Scientist: A loop tyrosine stands out at this site, with several phenylalanines for company. The target is a ketosteroid isomerase-related protein from Bradyrhizobium: MPSHVDLAKLFLNILGSGNLSSLKDIFSEDIRIEYPGLRAVTGSGKVVLLLKRIFSQFETLRFEALDFIQDGEKLCVTWKNDGRLKTGDAFRNEGATVLHIKNGAIDYVSDYFKYDRKDTQP

The starting nanobody, numbered sequentially along its chain, is: QVKLEESGGGLVQAGGSLRLSCAASGSISSILVMGWFRQAPGKEREFVADIEFEEDSTYYADSVKGRFTIYRDNYKNTVYLQMNSLKPEDTAVYYCNAVIPFSRGPYWGQGTQVTVSS

Here is the predicted structure of the unmutated complex.
């Protein structure tokens, strides 16, 4: 049986793969996502659609999971990513994702992006 | 490298109208949402309206429903806020806001003042 850590790694790997339809295999039917700046989205179909729009802009993308903090059904994974947009621009980000995992499925996702003072000032 | 530039604020009598504009420029790959928040002196910033770019879905604070209309120019990353039947309580600095994938926070403009006199 895959651990909660294994499921979190699989989730991040799928996000970087461009094959986001396989997320349905690890999401609960009523999964809820809280993405920074957006209203919460509920339902596996709607959540997969949102993630497809966000991640379809990448030609390449790779996540590196850093730390895992687990307490019962809740898991926080910190990560970095890097890749290339389809526009040709290089891309990098880092943050944390809080997951709730029940019965081998993810039923909640919340993303938090790390602030970098130098990168956010015009 | 995204810049938001608001315009269209000013002084208007109660019952009047104004149209705010917000143009997004710079090196962007995708905008998910653009919208407006406002802040009166001594108050917390509050949501006014936004538009989701995929389906042009619009959302409004209860206090402005029926009086304000948000829409965008499909050829530009520009949104407009048509404000009708203005009331003195609409007086605030109006800030344009944009949500872009993987941003470390929402992008904000510098604000435009709207003053509604009674």
């Amino acid at each position: 049986m895959p651990s909660h850590v294994d499921l979190a790694k699989l989730f991040l790997n799928i996000l970087g793969s461009g094959n986001l339809s396989s997320l349905k295999d690890i999401f609960s039917e009523d999964i809820r996502i809280e993405y920074p700046g957006l209203r919460a989205v509920t339902g596996s179909g709607k959540v997969v659609l949102l993630l497809k729009r966000i991640f379809s802009q990448f030609e390449t993308l790779r996540f590196e999971a850093l730390d895992f903090i687990q307490d019962g059904e809740k898991l926080c994974v910190t990560w970095k990513n890097d890749g290339r947009l389809k526009t040709g621009d290089a891309f990098r980000n880092e943050g944390a994702t809080v997951l709730h995992i029940k019965n081998g499925a993810i039923d909640y996702v919340s993303d938090y992006f790390k602030y970098d003072r130098k990168d956010t000032q015009p | 490298q995204v810049k938001l530039e608001e315009s269209g604020g000013g002084l208007v009598q109660a019952g009047g109208s104004l149209r705010l504009s917000c143009a997004a420029s710079g090196s962007i790959s995708s905008i998910l949402v653009m919208g407006w928040f406002r802040q009166a002196p001594g108050k917390e910033r509050e949501f006014v309206a936004d538009i989701e770019f995929e389906e042009d879905s619009t959302y409004y604070a209860d206090s402005v429903k029926g009086r304000f209309t948000i829409y965008r120019d499909n050829y530009k990353n520009t949104v407009y806020l048509q404000m009708n039947s203005l009331k003195p309580e609409d007086t605030a600095v109006y800030y344009c806001n944009a949500v872009i994938p993987f941003s470390r926070g929402p992008y904000w403009g510098q604000g435009t003042q709207v003053t509604v006199s009674s």

Colleague: The structures and binding outcomes here are all predictions, with no measured affinities behind them.

Scientist: Which direction does predicted binding move with D50Q, in the nanobody's CDR2?

Colleague: It stays about flat. The salt bridge to target R39 becomes simple packing, the pose shifts, and binder R104 loses a hydrogen bond to the target's K114 backbone. That charge pair seems dispensable, but the working design keeps D50.

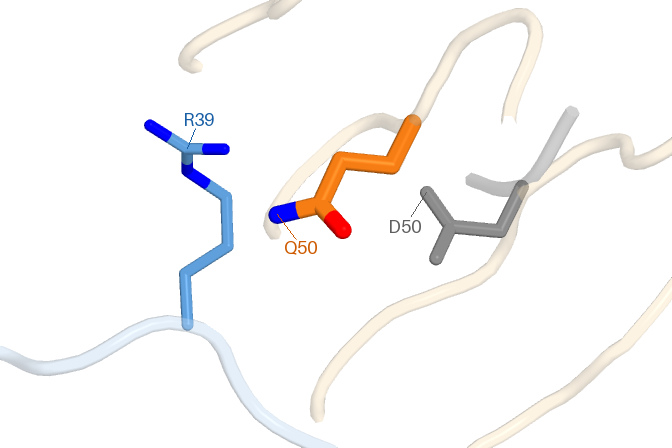
D50Q beside target R39, with the old side chain gray, the new one orange and target residues blue. Dashes in these pictures mark polar contacts in a single prediction; only those that persist from model to model count as bonds in the text.

Scientist: Is binding lost with L32R, in CDR1?

Colleague: Yes, predicted binding declines sharply. Leucine rests against target L38, while the arginine variant has no reliable placement. A long, charged side chain probably suits that greasy contact poorly.

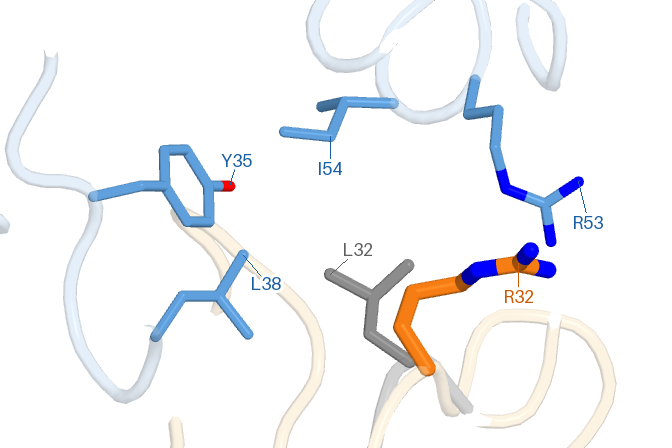
L32R, overlaid on the earlier pose, with target Y35, L38, R53 and I54.

Scientist: True or false: F102L, in CDR3, changes binding very little.

Colleague: False; modelled binding deteriorates. F102 nestles among target I54, F55, F58, F91, N93 and F113, and its backbone hydrogen-bonds to that tyrosine, Y35. Leucine yields no trustworthy pose, perhaps because it fills this aromatic pocket less well.

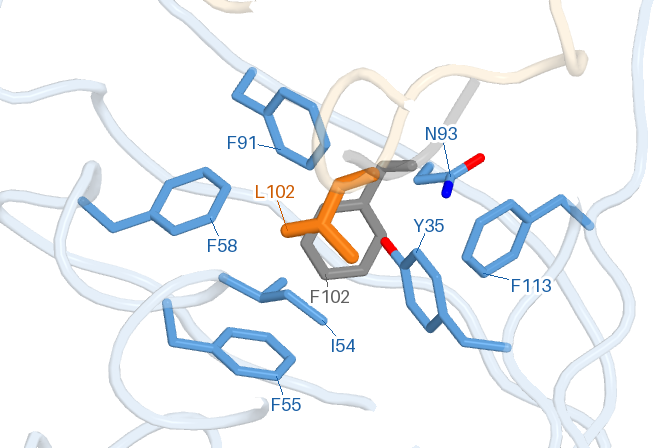
F102L among target Y35, I54, F55, F58, F91, N93 and F113.

Scientist: Which way does the prediction go with neighboring P101G?

Colleague: Downward. Proline lies against target I54 and Q57, and with glycine the docking becomes uncertain. Glycine offers no side chain and may leave CDR3 too flexible.

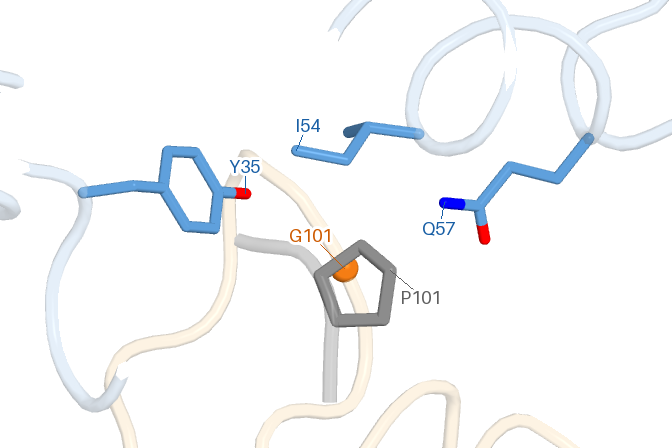
P101G near target Y35, I54 and Q57.

Scientist: Does F102Y cost binding?

Colleague: Yes, a great deal in this prediction. Phenylalanine's fit in the pocket gives way to an unresolved pose. The added hydroxyl may be hard to accommodate in this version of the design, but no contacts are available to confirm that.

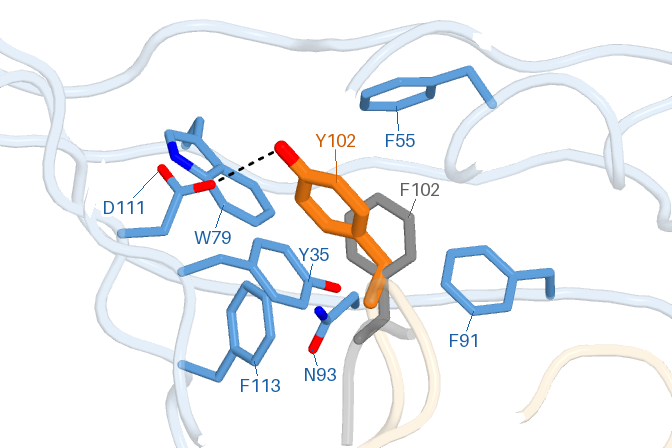
F102Y with target Y35, F55, W79, F91, N93, D111 and F113.

Scientist: True or false: F53W, in CDR2, makes little difference.

Colleague: False; predicted binding improves. Neither ring touches the target consistently, so the contacts don't explain the gain. W53 joins the working design.

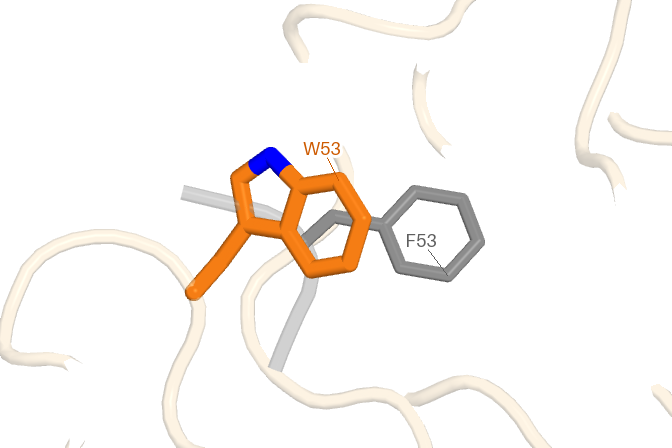
F53W, with no target residue close enough to be drawn.

Scientist: Where does L32F take binding?

Colleague: Downward, as modelled. In the working design, leucine touches target Y35, L38, R53 and I54. Phenylalanine leaves the first two and picks up target L50. The pose shifts, bringing new contacts with target G37 and R39 but breaking binder R104's hydrogen bond to target N93. The ring seems too bulky for leucine's niche.

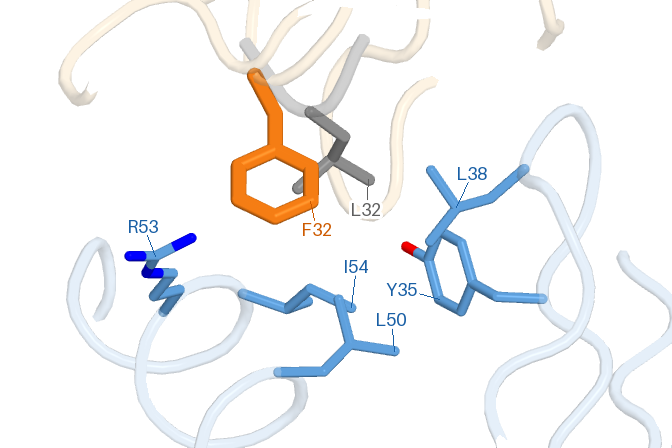
L32F among target Y35, L38, L50, R53 and I54.

Scientist: Is binding lost with E54V, in CDR2?

Colleague: No, a large gain is predicted. Glutamate by now merely leans on target R53, whereas valine packs against both R53 and L50 on that helix. Binder W53 and the I31 backbone also engage R53, and binder E52 gains a salt bridge to target R39. A small nonpolar group probably suits this helix face better than an unpaired charge. V54 is carried forward.

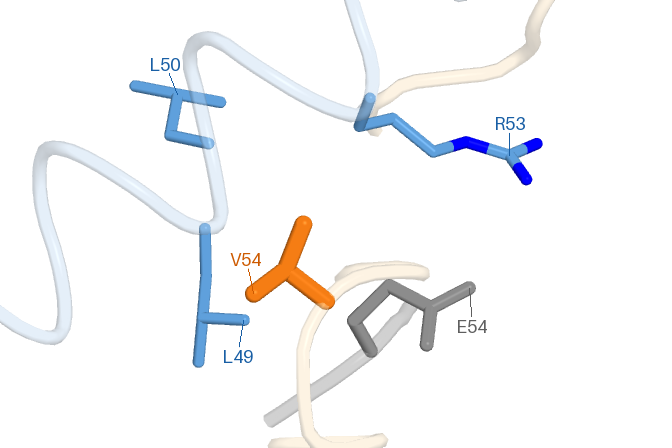
E54V beside target L49, L50 and R53.

Scientist: True or false: P101K leaves binding much as it is.

Colleague: False; computed binding deteriorates steeply. Proline sits on target I54, while lysine leaves no dependable pose. The spot is probably too tight and nonpolar for a long, charged chain.

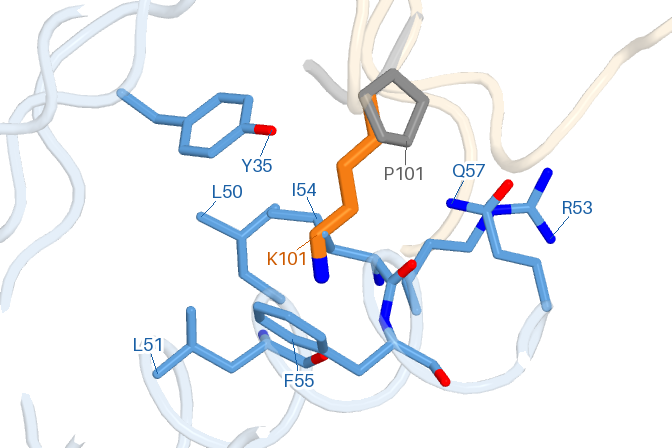
P101K, overlaid on the earlier pose, with target Y35, L50, I54, F55 and Q57.

Scientist: Which direction does binding move with L32V?

Colleague: Far downward in the prediction. Valine retains target L38 but trades Y35 and I54 for L50 and R53. Nearby contacts rearrange, and binder V99 comes off target G37. Both valine and phenylalanine miss Y35, which suggests that leucine's shape matters beyond its greasiness.

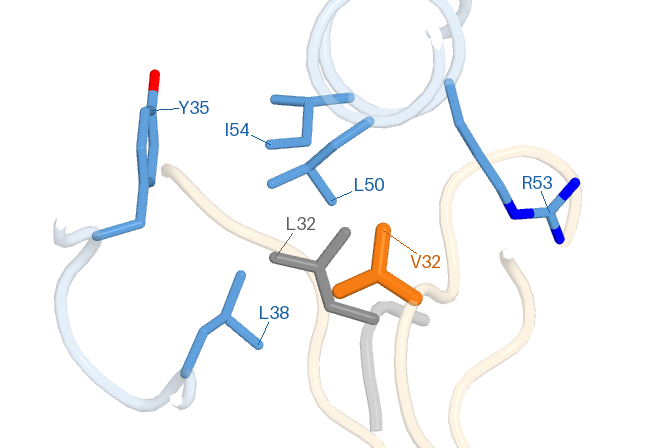
L32V among target Y35, L38, L50, R53 and I54.

Scientist: Does binding suffer with P101A?

Colleague: No, it's predicted to be preserved. Alanine touches target I54 as proline does, though binder F102 loses contact with target N93. Given glycine and lysine, a compact nonpolar side chain seems to be the requirement. The working design keeps proline.

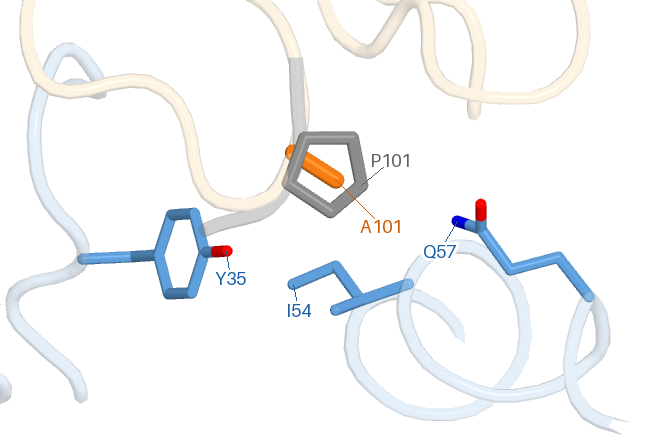
P101A near target Y35, I54 and Q57.

Scientist: True or false: S30G, in CDR1, changes binding very little.

Colleague: True, as computed. Serine hydrogen-bonds to the backbone of target R53, which glycine only grazes. Binder Y107 gains contact with target P122, while F102 loses N93. Serine's bond appears expendable, but S30 stays.

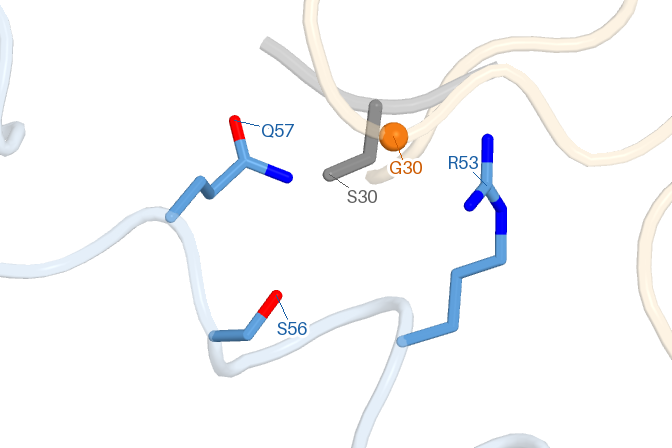
S30G near target R53, S56 and Q57.

Scientist: Which way does binding go with V33Q, also in CDR1?

Colleague: Upward, by prediction. Both side chains pack against target L38, so the benefit may be indirect. Binder E52 forms a salt bridge with target K46, and V54 reaches target K46 and L49, while binder R104 gives up hydrogen bonds to target N93 and K114. Q33 enters the working design.

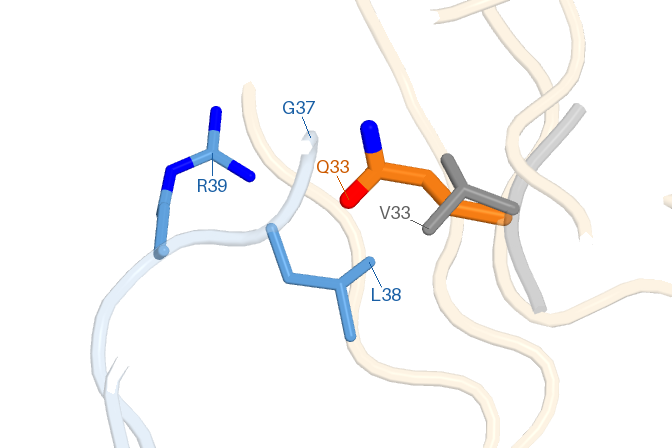
V33Q beside target G37, L38 and R39.

Scientist: Is binding lost with F102S?

Colleague: Yes, modelled binding declines. Serine keeps the backbone bond to target Y35, but of the pocket's I54, F55, F58, F91 and F113, it packs only against F91. The pose shifts, and binder E52 and V54 let go of target K46. The backbone bond alone apparently can't make up for an underfilled pocket.

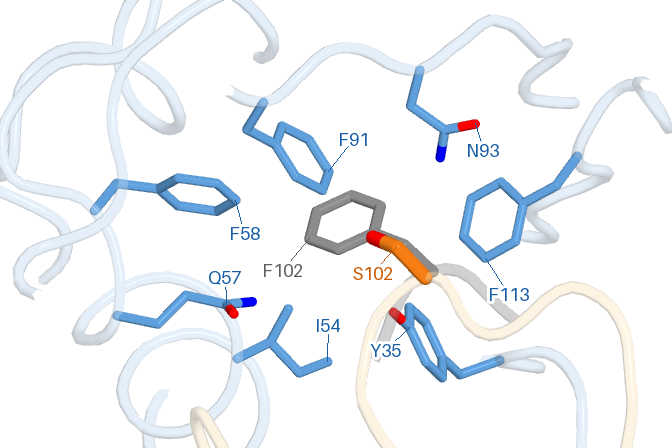
F102S with target Y35, I54, Q57, F58, F91, N93 and F113.

Scientist: True or false: on the current working design, F102Y has little effect.

Colleague: True, according to the prediction. Tyrosine keeps target Y35, F58, F91 and F113, leaves I54 and F55, and adds N93 and R117, plus a hydrogen bond to N81. That polar partner may offset the cost of burying a hydroxyl. The same swap fared very poorly earlier, so tolerance seems to depend on the rest of the binder. F102 stays.

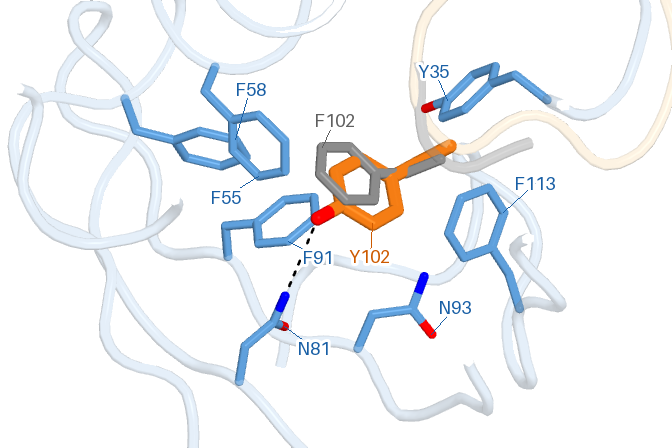
F102Y among target Y35, F55, F58, N81, F91, N93 and F113.

Scientist: And which direction does F102L move binding on this design?

Colleague: Steeply downward, as predicted here. Leucine keeps the bond to target Y35 and touches the same pocket residues, so its own contacts don't explain the drop. Elsewhere, binder E52 and V54 lose target K46, and S30 loses target R53. Leucine falls short in both backgrounds, suggesting that a flat ring fits better.

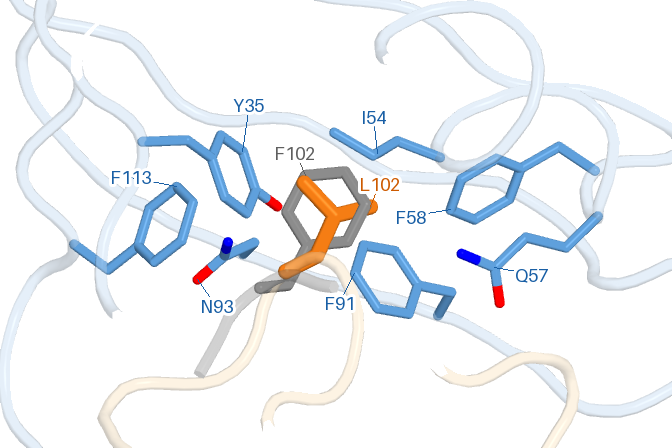
F102L with target Y35, I54, Q57, F58, F91, N93 and F113.

Scientist: Which design comes out best overall?

Colleague: The one carrying V33Q/F53W/E54V, predicted to bind far better than the start, with a confidently modelled interface: QVKLEESGGGLVQAGGSLRLSCAASGSISSILQMGWFRQAPGKEREFVADIEWVEDSTYYADSVKGRFTIYRDNYKNTVYLQMNSLKPEDTAVYYCNAVIPFSRGPYWGQGTQVTVSS

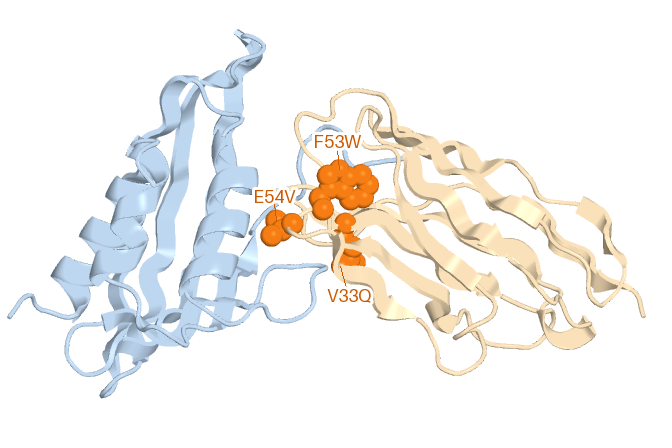
The final complex, with the target pale blue, the binder pale orange and side chains that differ from the start as orange spheres.

Scientist: So what does this target want from a binder?

Colleague: The predictions favor phenylalanine at binder position 102, filling the pocket of target I54, F55, F58, F91 and F113, with its backbone bonded to Y35. Tyrosine works there only in some settings. They favor proline or alanine at 101 against target I54, and leucine at 32 spanning target Y35, L38 and I54. Valine at binder 54 suits the helix face around target L50, while tryptophan at 53 and glutamine at 33 help for less clear reasons. The polar bonds of binder D50 and S30 each look optional. The predictions disfavor leucine or serine at 102, glycine or lysine at 101, and arginine, phenylalanine or valine at 32.